Mutating a nanobody against a CYTH domain protein

The target is a CYTH domain-containing protein from Actinomycetes, possibly a single domain of it. Its sequence is: MVAVGTETWRRTPGQGKYAKPERERRFLVTGTPEPLEQSRLIEDRYLDGGTLRVRAVRGEGEPVFKLTQKVRPDVDDPSIVAITNLYLSEDEYRMLVALPGADLVKTRSLCAGFAVDVFHGPLAGLVLAEVEVEDLEADLVLPAWLGAEVTRDDRYSGGALAAGRAVI

The site consists mainly of strands, with neighboring loops and some helix, and mixes nonpolar side chains with charged ones. The binder is a nanobody that starts as: QVQLAETGGGLVQPGGARTLSCAASESKVSDLVVGWYRQAPGKPRELVAEIYFSNLTSYGDSLKGRFTISRDNAANTVNLQMNNLAPEDTALYYCNALKFTGFGPENYWGQGTQVTVSS

Co-folded model of the target and the binder:
């Protein structure tokens, strides 16, 4: 029985059955990853005042639009997030992307099991690689083109990069 | 092959304004990520502005507010409006386009147009 005064309908961002854990390791890229596969442009707006990101993914063919919520269960650990995703119609994307926010644009490709992000605009010159893992402490086979690991460096989170806290 | 032609350069007095235009051929500007870059003598090439598919834009440091990038689909151009020009804005201005194909992104560059701000 739920205790008196406890509202079972209450949830906060990142709680409930729709949020999934995501664990990622993130690296600077200092060499030249080859071959790059499935390259596409990602246009992100991190909406002001919250945990929401509106995304358009464009390459050859039909674009994909998505709304994402990312919440850290531990605010001091950026390597683990509770993530909820919705796919959007183009009209829903246009409605949501009109809201105020900070923008981040990158070309994403696949290489050796990593997502390789080449940033555009004021972050030009920054290249990051990400891989989702089951265990943040497991040994990875690291391609020679990876540099320093920045998994727990909050300055390299998408939100921080979009806010103009560039590290290059 | 995408080809880019820049126009609008020339001599301008300090505090003046100028619009650069990048005309695309062999592709619609709506299918391209288009940017303006500049290079002053003895300096590296730097981003001035970029416009993306969803008309999101990026600007180089300290240029937002003075410079505005826009897309004109009817004219098939991407324009750079530059206001309150100073001698430090003297540079060769280049148009760049990215086109995404089944083989990945392909870069195309124009030949550049000179903007000279007199002292």

All structures and binding effects described here are inferred by computation, and none has been measured. Residues are numbered sequentially along each chain, without an antibody numbering scheme.

In the starting model, the nanobody's CDR2 loop lies across target Leu41 and Glu43, while Phe100 in CDR3 rests against target Arg40, Leu41, Gly59 and Thr107. Each step makes one mutation in the baseline, meaning the best design so far.

Q: Step 1 changes Tyr52 to Arg in CDR2, where the tyrosine lies against target Leu41, Glu43, Val105 and His120. What does a positive charge do here?

A: It is strongly disfavored by the calculation, and no reliable bound arrangement emerges. Arginine could in principle pair with Glu43, but it probably cannot replace the ring's fit among these residues.

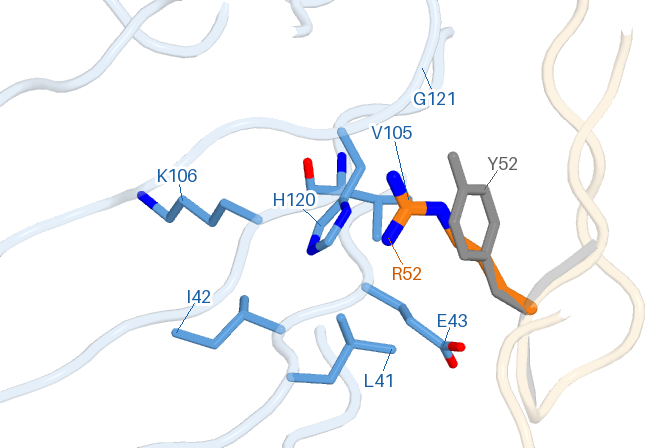
Tyr52 to Arg is laid onto the baseline pose, with the old side chain in gray, the new one in orange and target residues, including Leu41, Glu43, Val105 and His120, in blue. Dashes in these pictures mark polar contacts in a single prediction; the discussion ignores those that don't recur across predictions.

Q: Step 2 changes Tyr52 to Lys, replacing the same ring beside target Leu41, Glu43, Val105 and His120. How does lysine fare?

A: It is predicted to impair binding severely, leaving the nanobody's placement uncertain. A flexible, charged chain again seems a poor substitute for a flat ring.

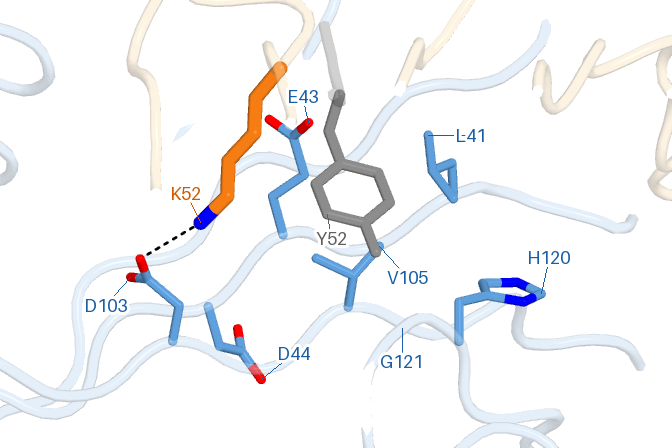
Tyr52 to Lys is shown among target residues including Leu41, Glu43, Val105 and His120.

Q: In step 3, Phe53 to Thr alters a CDR2 residue that contacts target Leu41 and Arg58 and hydrogen-bonds through its backbone to Glu43. What follows?

A: The variant is expected to be a much weaker binder. It has no dependable pose, perhaps because threonine is too short to cover Leu41 and Arg58.

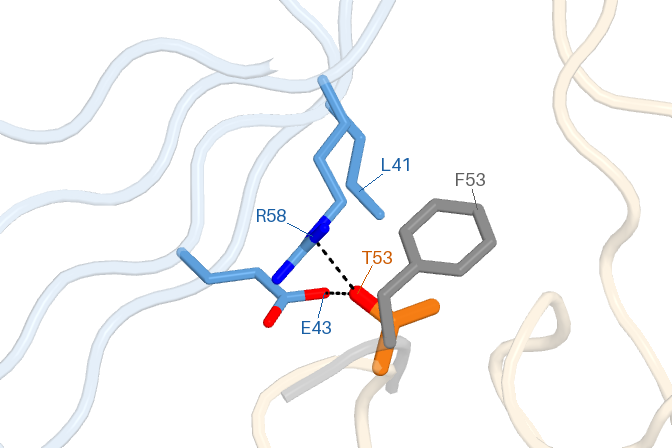
Phe53 to Thr appears with target Leu41, Glu43 and Arg58.

Q: Step 4 takes Val34 to Met in CDR1. The valine has no steady contact with the target, so does the change matter?

A: The mutation is predicted to be harmful, and the complex becomes uncertain. Target contacts do not explain this, though a longer side chain may disturb the nanobody's own packing.

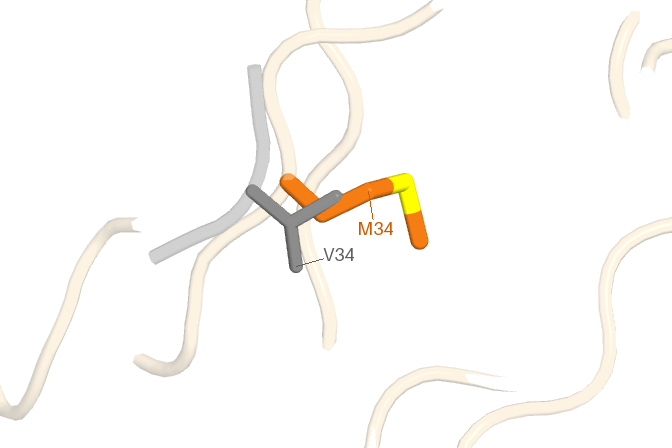
Val34 to Met is shown with no target residue close enough to draw.

Q: Step 5 changes Tyr52 to Trp. How does another aromatic residue suit the tyrosine's place against target Leu41, Glu43, Val105 and His120?

A: The calculation heavily disfavors it and yields no convincing pose. Aromatic character alone appears insufficient, and the double ring may be too bulky.

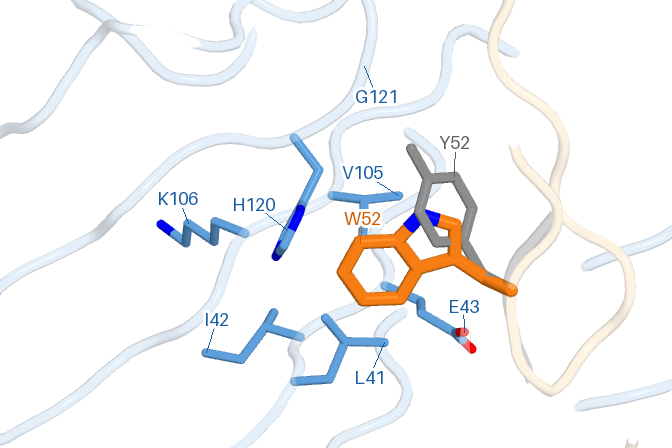
Tyr52 to Trp is laid onto the baseline pose near target Leu41, Glu43, Val105 and His120.

Q: Step 6 changes Pro105 to Ser in CDR3, where the proline only grazes target Ser39. What is the effect?

A: Serine is predicted to impair binding, and the pose is no longer well defined. Losing a compact nonpolar side chain that restricts the backbone may loosen the loop.

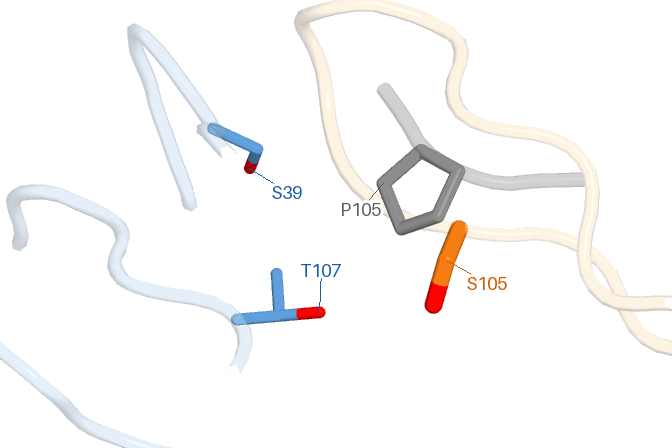
Pro105 to Ser is shown beside target Ser39 and Thr107.

Q: Step 7 takes Leu98 to Trp in CDR3. The leucine just brushes target His120, so what does a larger residue do?

A: A far weaker binder is expected. With no trustworthy pose to inspect, one guess is that tryptophan crowds the interface or the nanobody's own loops.

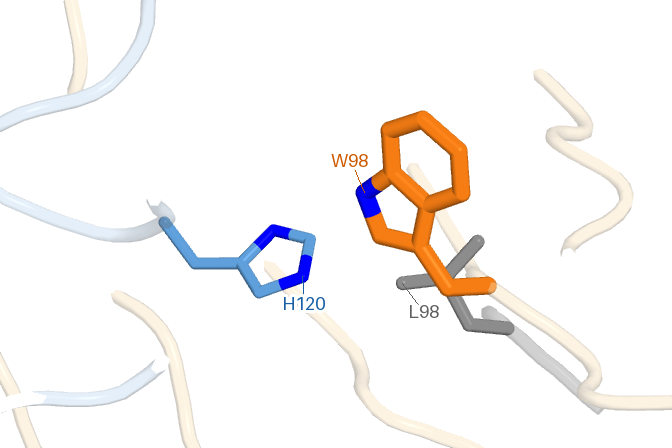
Leu98 to Trp appears next to target His120.

Q: Step 8 changes Leu56 to Tyr in CDR2, where the leucine rests on target Asp103. How is the ring received?

A: It is disfavored by the calculation, which cannot place the variant reliably. A broad, rigid ring may adapt poorly to this patch.

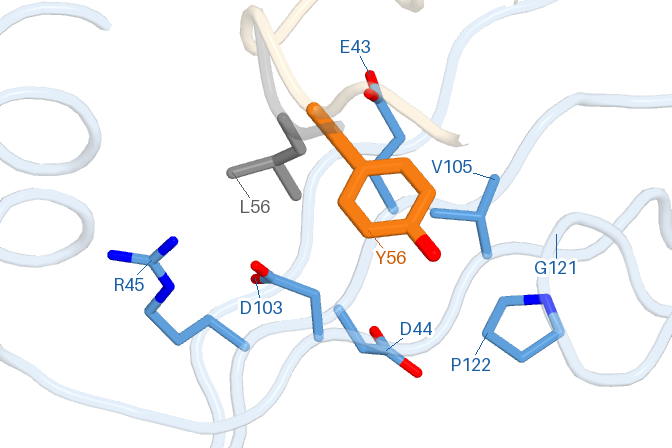
Leu56 to Tyr is shown with target residues including Glu43, Arg45, Asp103 and Val105.

Q: Step 9 changes Leu98 to Val, shortening the side chain that lightly touches target His120. What happens?

A: The mutation is predicted to be harmless but brings no clear gain, so the baseline stays. Valine makes no steady target contact, and the pose shifts. Binder Tyr52 gains a hydrogen bond to target His120, and binder Leu56 meets target Val105 and Pro122. Meanwhile, binder Leu47 leaves target Gly121, Tyr52 leaves target Glu43, and binder Ser54 loses its hydrogen bond to target Tyr93. These changes may roughly cancel.

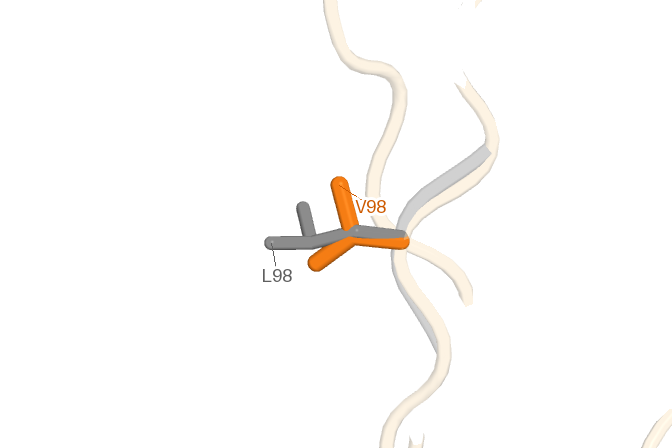
Leu98 to Val is shown with the old binder laid onto the new pose and no target residue near enough to draw.

Q: Step 10 takes Pro105 to Glu. What comes of an acid where the proline skims target Ser39?

A: It is predicted to be very harmful, and no credible pose results. A long, charged side chain probably suits this spot even less than serine does.

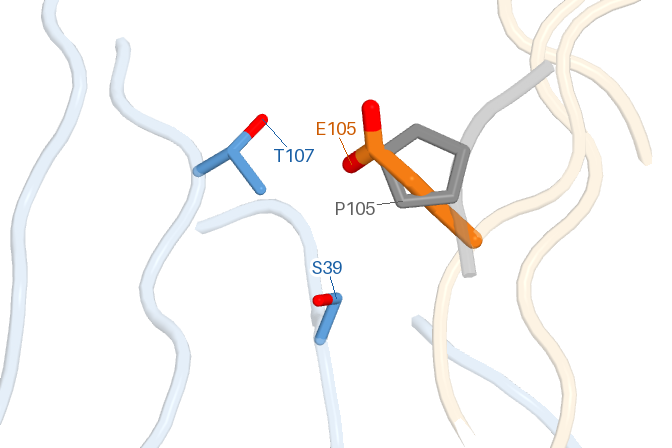
Pro105 to Glu appears with target Ser39 and Thr107.

Q: Step 11 changes Tyr59 to Arg in CDR2, where the tyrosine makes marginal contact with target Pro122. How does it compare?

A: This variant is expected to be a weaker binder, with an uncertain placement. So faint an original contact does little to explain the loss.

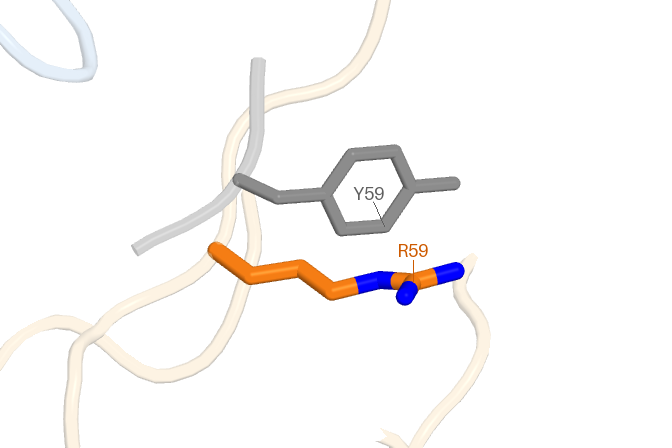
Tyr59 to Arg is shown with no target residue within drawing distance.

Q: Step 12 takes Phe53 to Arg, replacing the ring that leans on target Leu41 and Arg58. What does the calculation make of it?

A: Arginine is strongly disfavored, and the model settles on no clear pose. Repulsion from Arg58 may contribute, but the similar result with threonine points to loss of the ring as the shared cause.

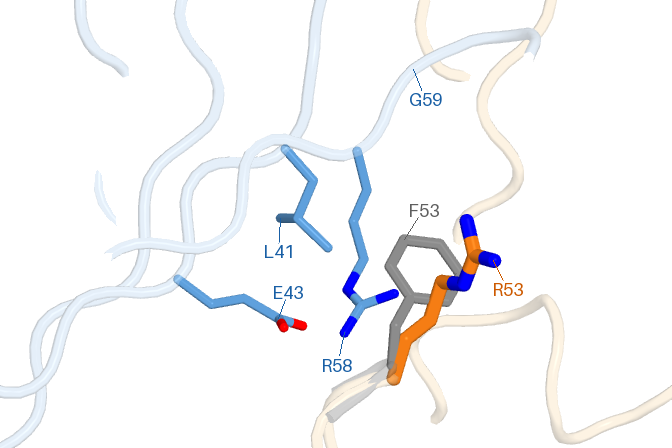
Phe53 to Arg is shown with target Leu41, Glu43, Arg58 and Gly59.

Q: Step 13 changes Gly102 to Ser in CDR3, where the glycine only just reaches target Glu60. What does adding a small side chain do?

A: It is predicted to improve binding greatly, and the variant becomes the baseline. Ser102 still only grazes Glu60, while binder Leu56 gains contact with target Glu43. These modest changes hardly explain the size of the effect. Serine may restrict the loop to a suitable shape.

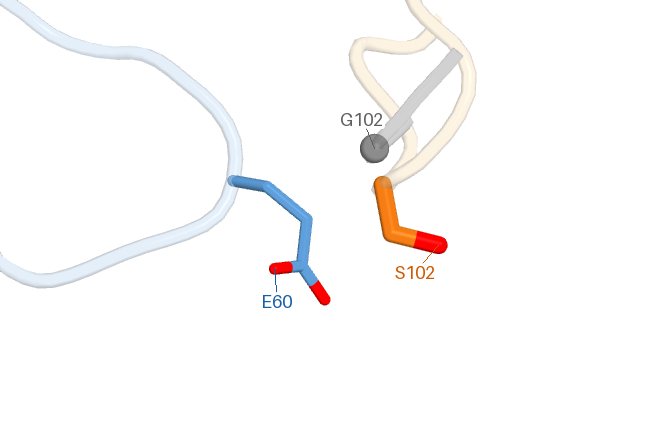
Gly102 to Ser appears beside target Glu60.

Q: With Ser102 in place, step 14 changes Asn55 to Gly in CDR2. The asparagine has no consistent target contact. What does removing its side chain do?

A: The mutation is favored by the calculation and joins the baseline. Gly55 touches target Glu43 only lightly, so the benefit may lie in the backbone: glycine readily adopts the angles that tight turns require.

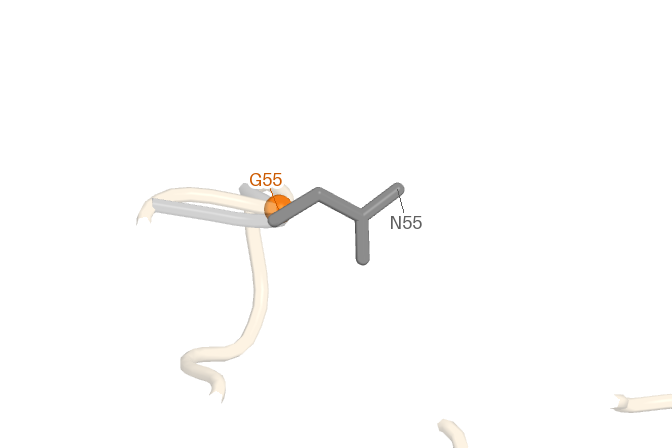
Asn55 to Gly is shown with no target residue close enough to include.

Q: Step 15 takes Pro105 to Val. In the current baseline, this proline sits against target Ser39. How does valine fare?

A: Predicted binding is essentially unchanged, and proline stays. The valine brushes target Ser39 and Thr107, and binder Ser102 gains a hydrogen bond to target Glu60. However, binder Ser54 loses its hydrogen bond and packing with target Tyr93, and binder Leu56 leaves target Glu43. Being compact and nonpolar, valine may mimic proline better than serine or glutamate, though those were tested on an earlier baseline.

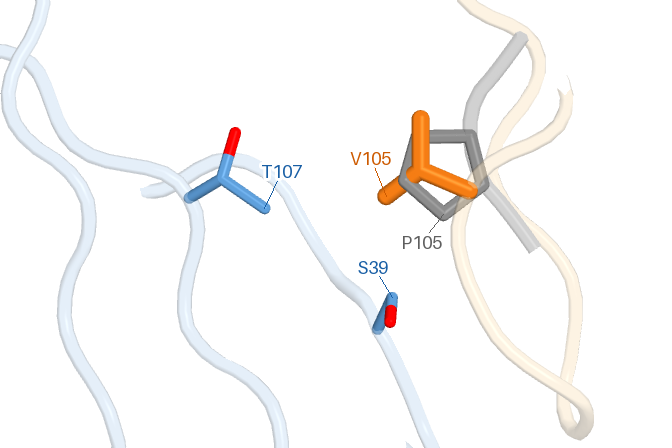
Pro105 to Val appears with target Ser39 and Thr107.

Q: Step 16 changes Tyr52 to Phe, removing only the hydroxyl from the ring that meets target Leu41, Glu43, Val105 and His120. What is the result?

A: The change is predicted to impair binding sharply. Phe52 keeps Val105 and His120 but loses Leu41 and Glu43. Binder Asp31 also loses its salt bridge to target Arg58, and binder Val33 and Leu47 part from target Leu41 and Gly121, respectively. The hydroxyl may help seat the ring and the surrounding interface, which would fit the poor showing of every replacement here.

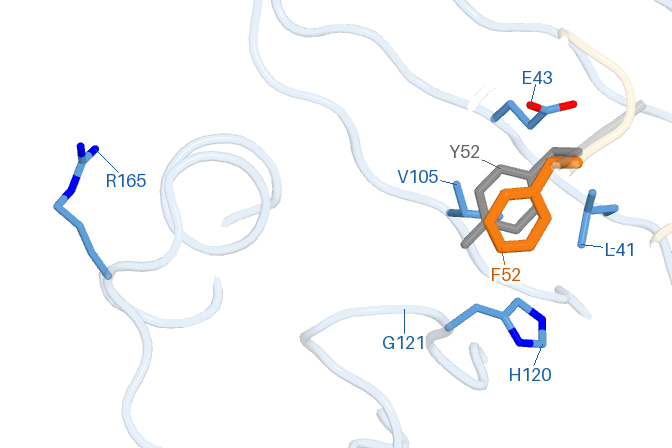
Tyr52 to Phe is shown among target residues including Leu41, Glu43, Val105 and His120.

Q: Step 17 takes Leu56 to Met, with the leucine now lying against target Glu43 and Asp103. What does an unbranched chain do?

A: It is predicted to be helpful and is carried forward. Met56 keeps both contacts and adds target Arg45, although binder Ser54 loses its hydrogen bond to target Tyr93. Flexible methionine can probably follow the carbon portions of these charged side chains better than branched leucine or rigid tyrosine.

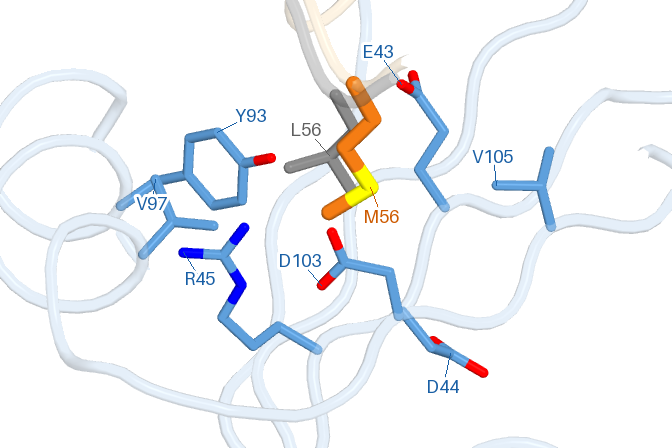
Leu56 to Met appears with target residues including Glu43, Arg45, Tyr93 and Asp103.

The best design overall combines Gly102 to Ser, Asn55 to Gly and Leu56 to Met. It has a confidently modelled interface and is expected to be a much stronger binder than the starting nanobody. Its sequence is: QVQLAETGGGLVQPGGARTLSCAASESKVSDLVVGWYRQAPGKPRELVAEIYFSGMTSYGDSLKGRFTISRDNAANTVNLQMNNLAPEDTALYYCNALKFTSFGPENYWGQGTQVTVSS

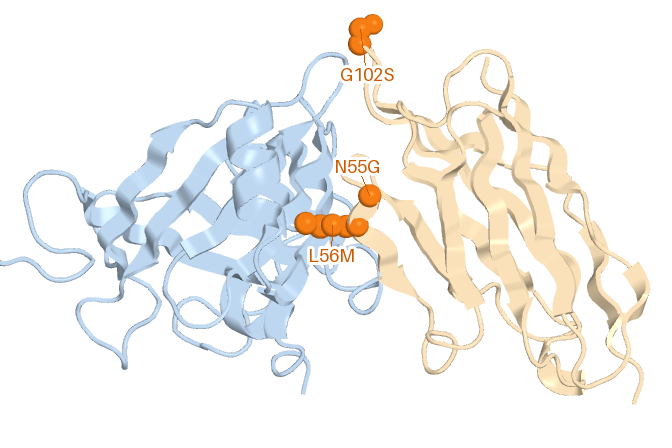
The final complex shows the target in pale blue and the binder in pale orange, with side chains that differ from the start as orange spheres.

The predictions favor a binder that gathers aromatic rings around target Leu41. Binder position 52 calls for tyrosine, spanning target Leu41, Glu43, Val105 and His120, and position 53 does best with phenylalanine against target Leu41 and Arg58. Binder Phe100 covers the patch from target Ser39 to Leu41, along with Gly59 and Thr107. Polar links accompany these rings: binder Ser54 hydrogen-bonds to target Glu43, while binder Asp31 and the backbone of Ser30 engage target Arg58. Positions 30, 31, 54 and 100 were never mutated, so their roles rest on modelled contacts alone.

Around this core, the calculations favor glycine at binder position 55, flexible methionine at 56 and serine at 102, which makes a backbone hydrogen bond with target Glu60 in the final model. They prefer modest nonpolar residues in two CDR3 spots, leucine or valine at 98 and proline or valine at 105. They argue against replacing Tyr52 or Phe53, even with positive charges near target Glu43, and against large rings at 56 or 98 and polar residues at 105. Binder Val34 and Tyr59 also fare better than their tested replacements, a reminder that a residue can matter while scarcely meeting the target.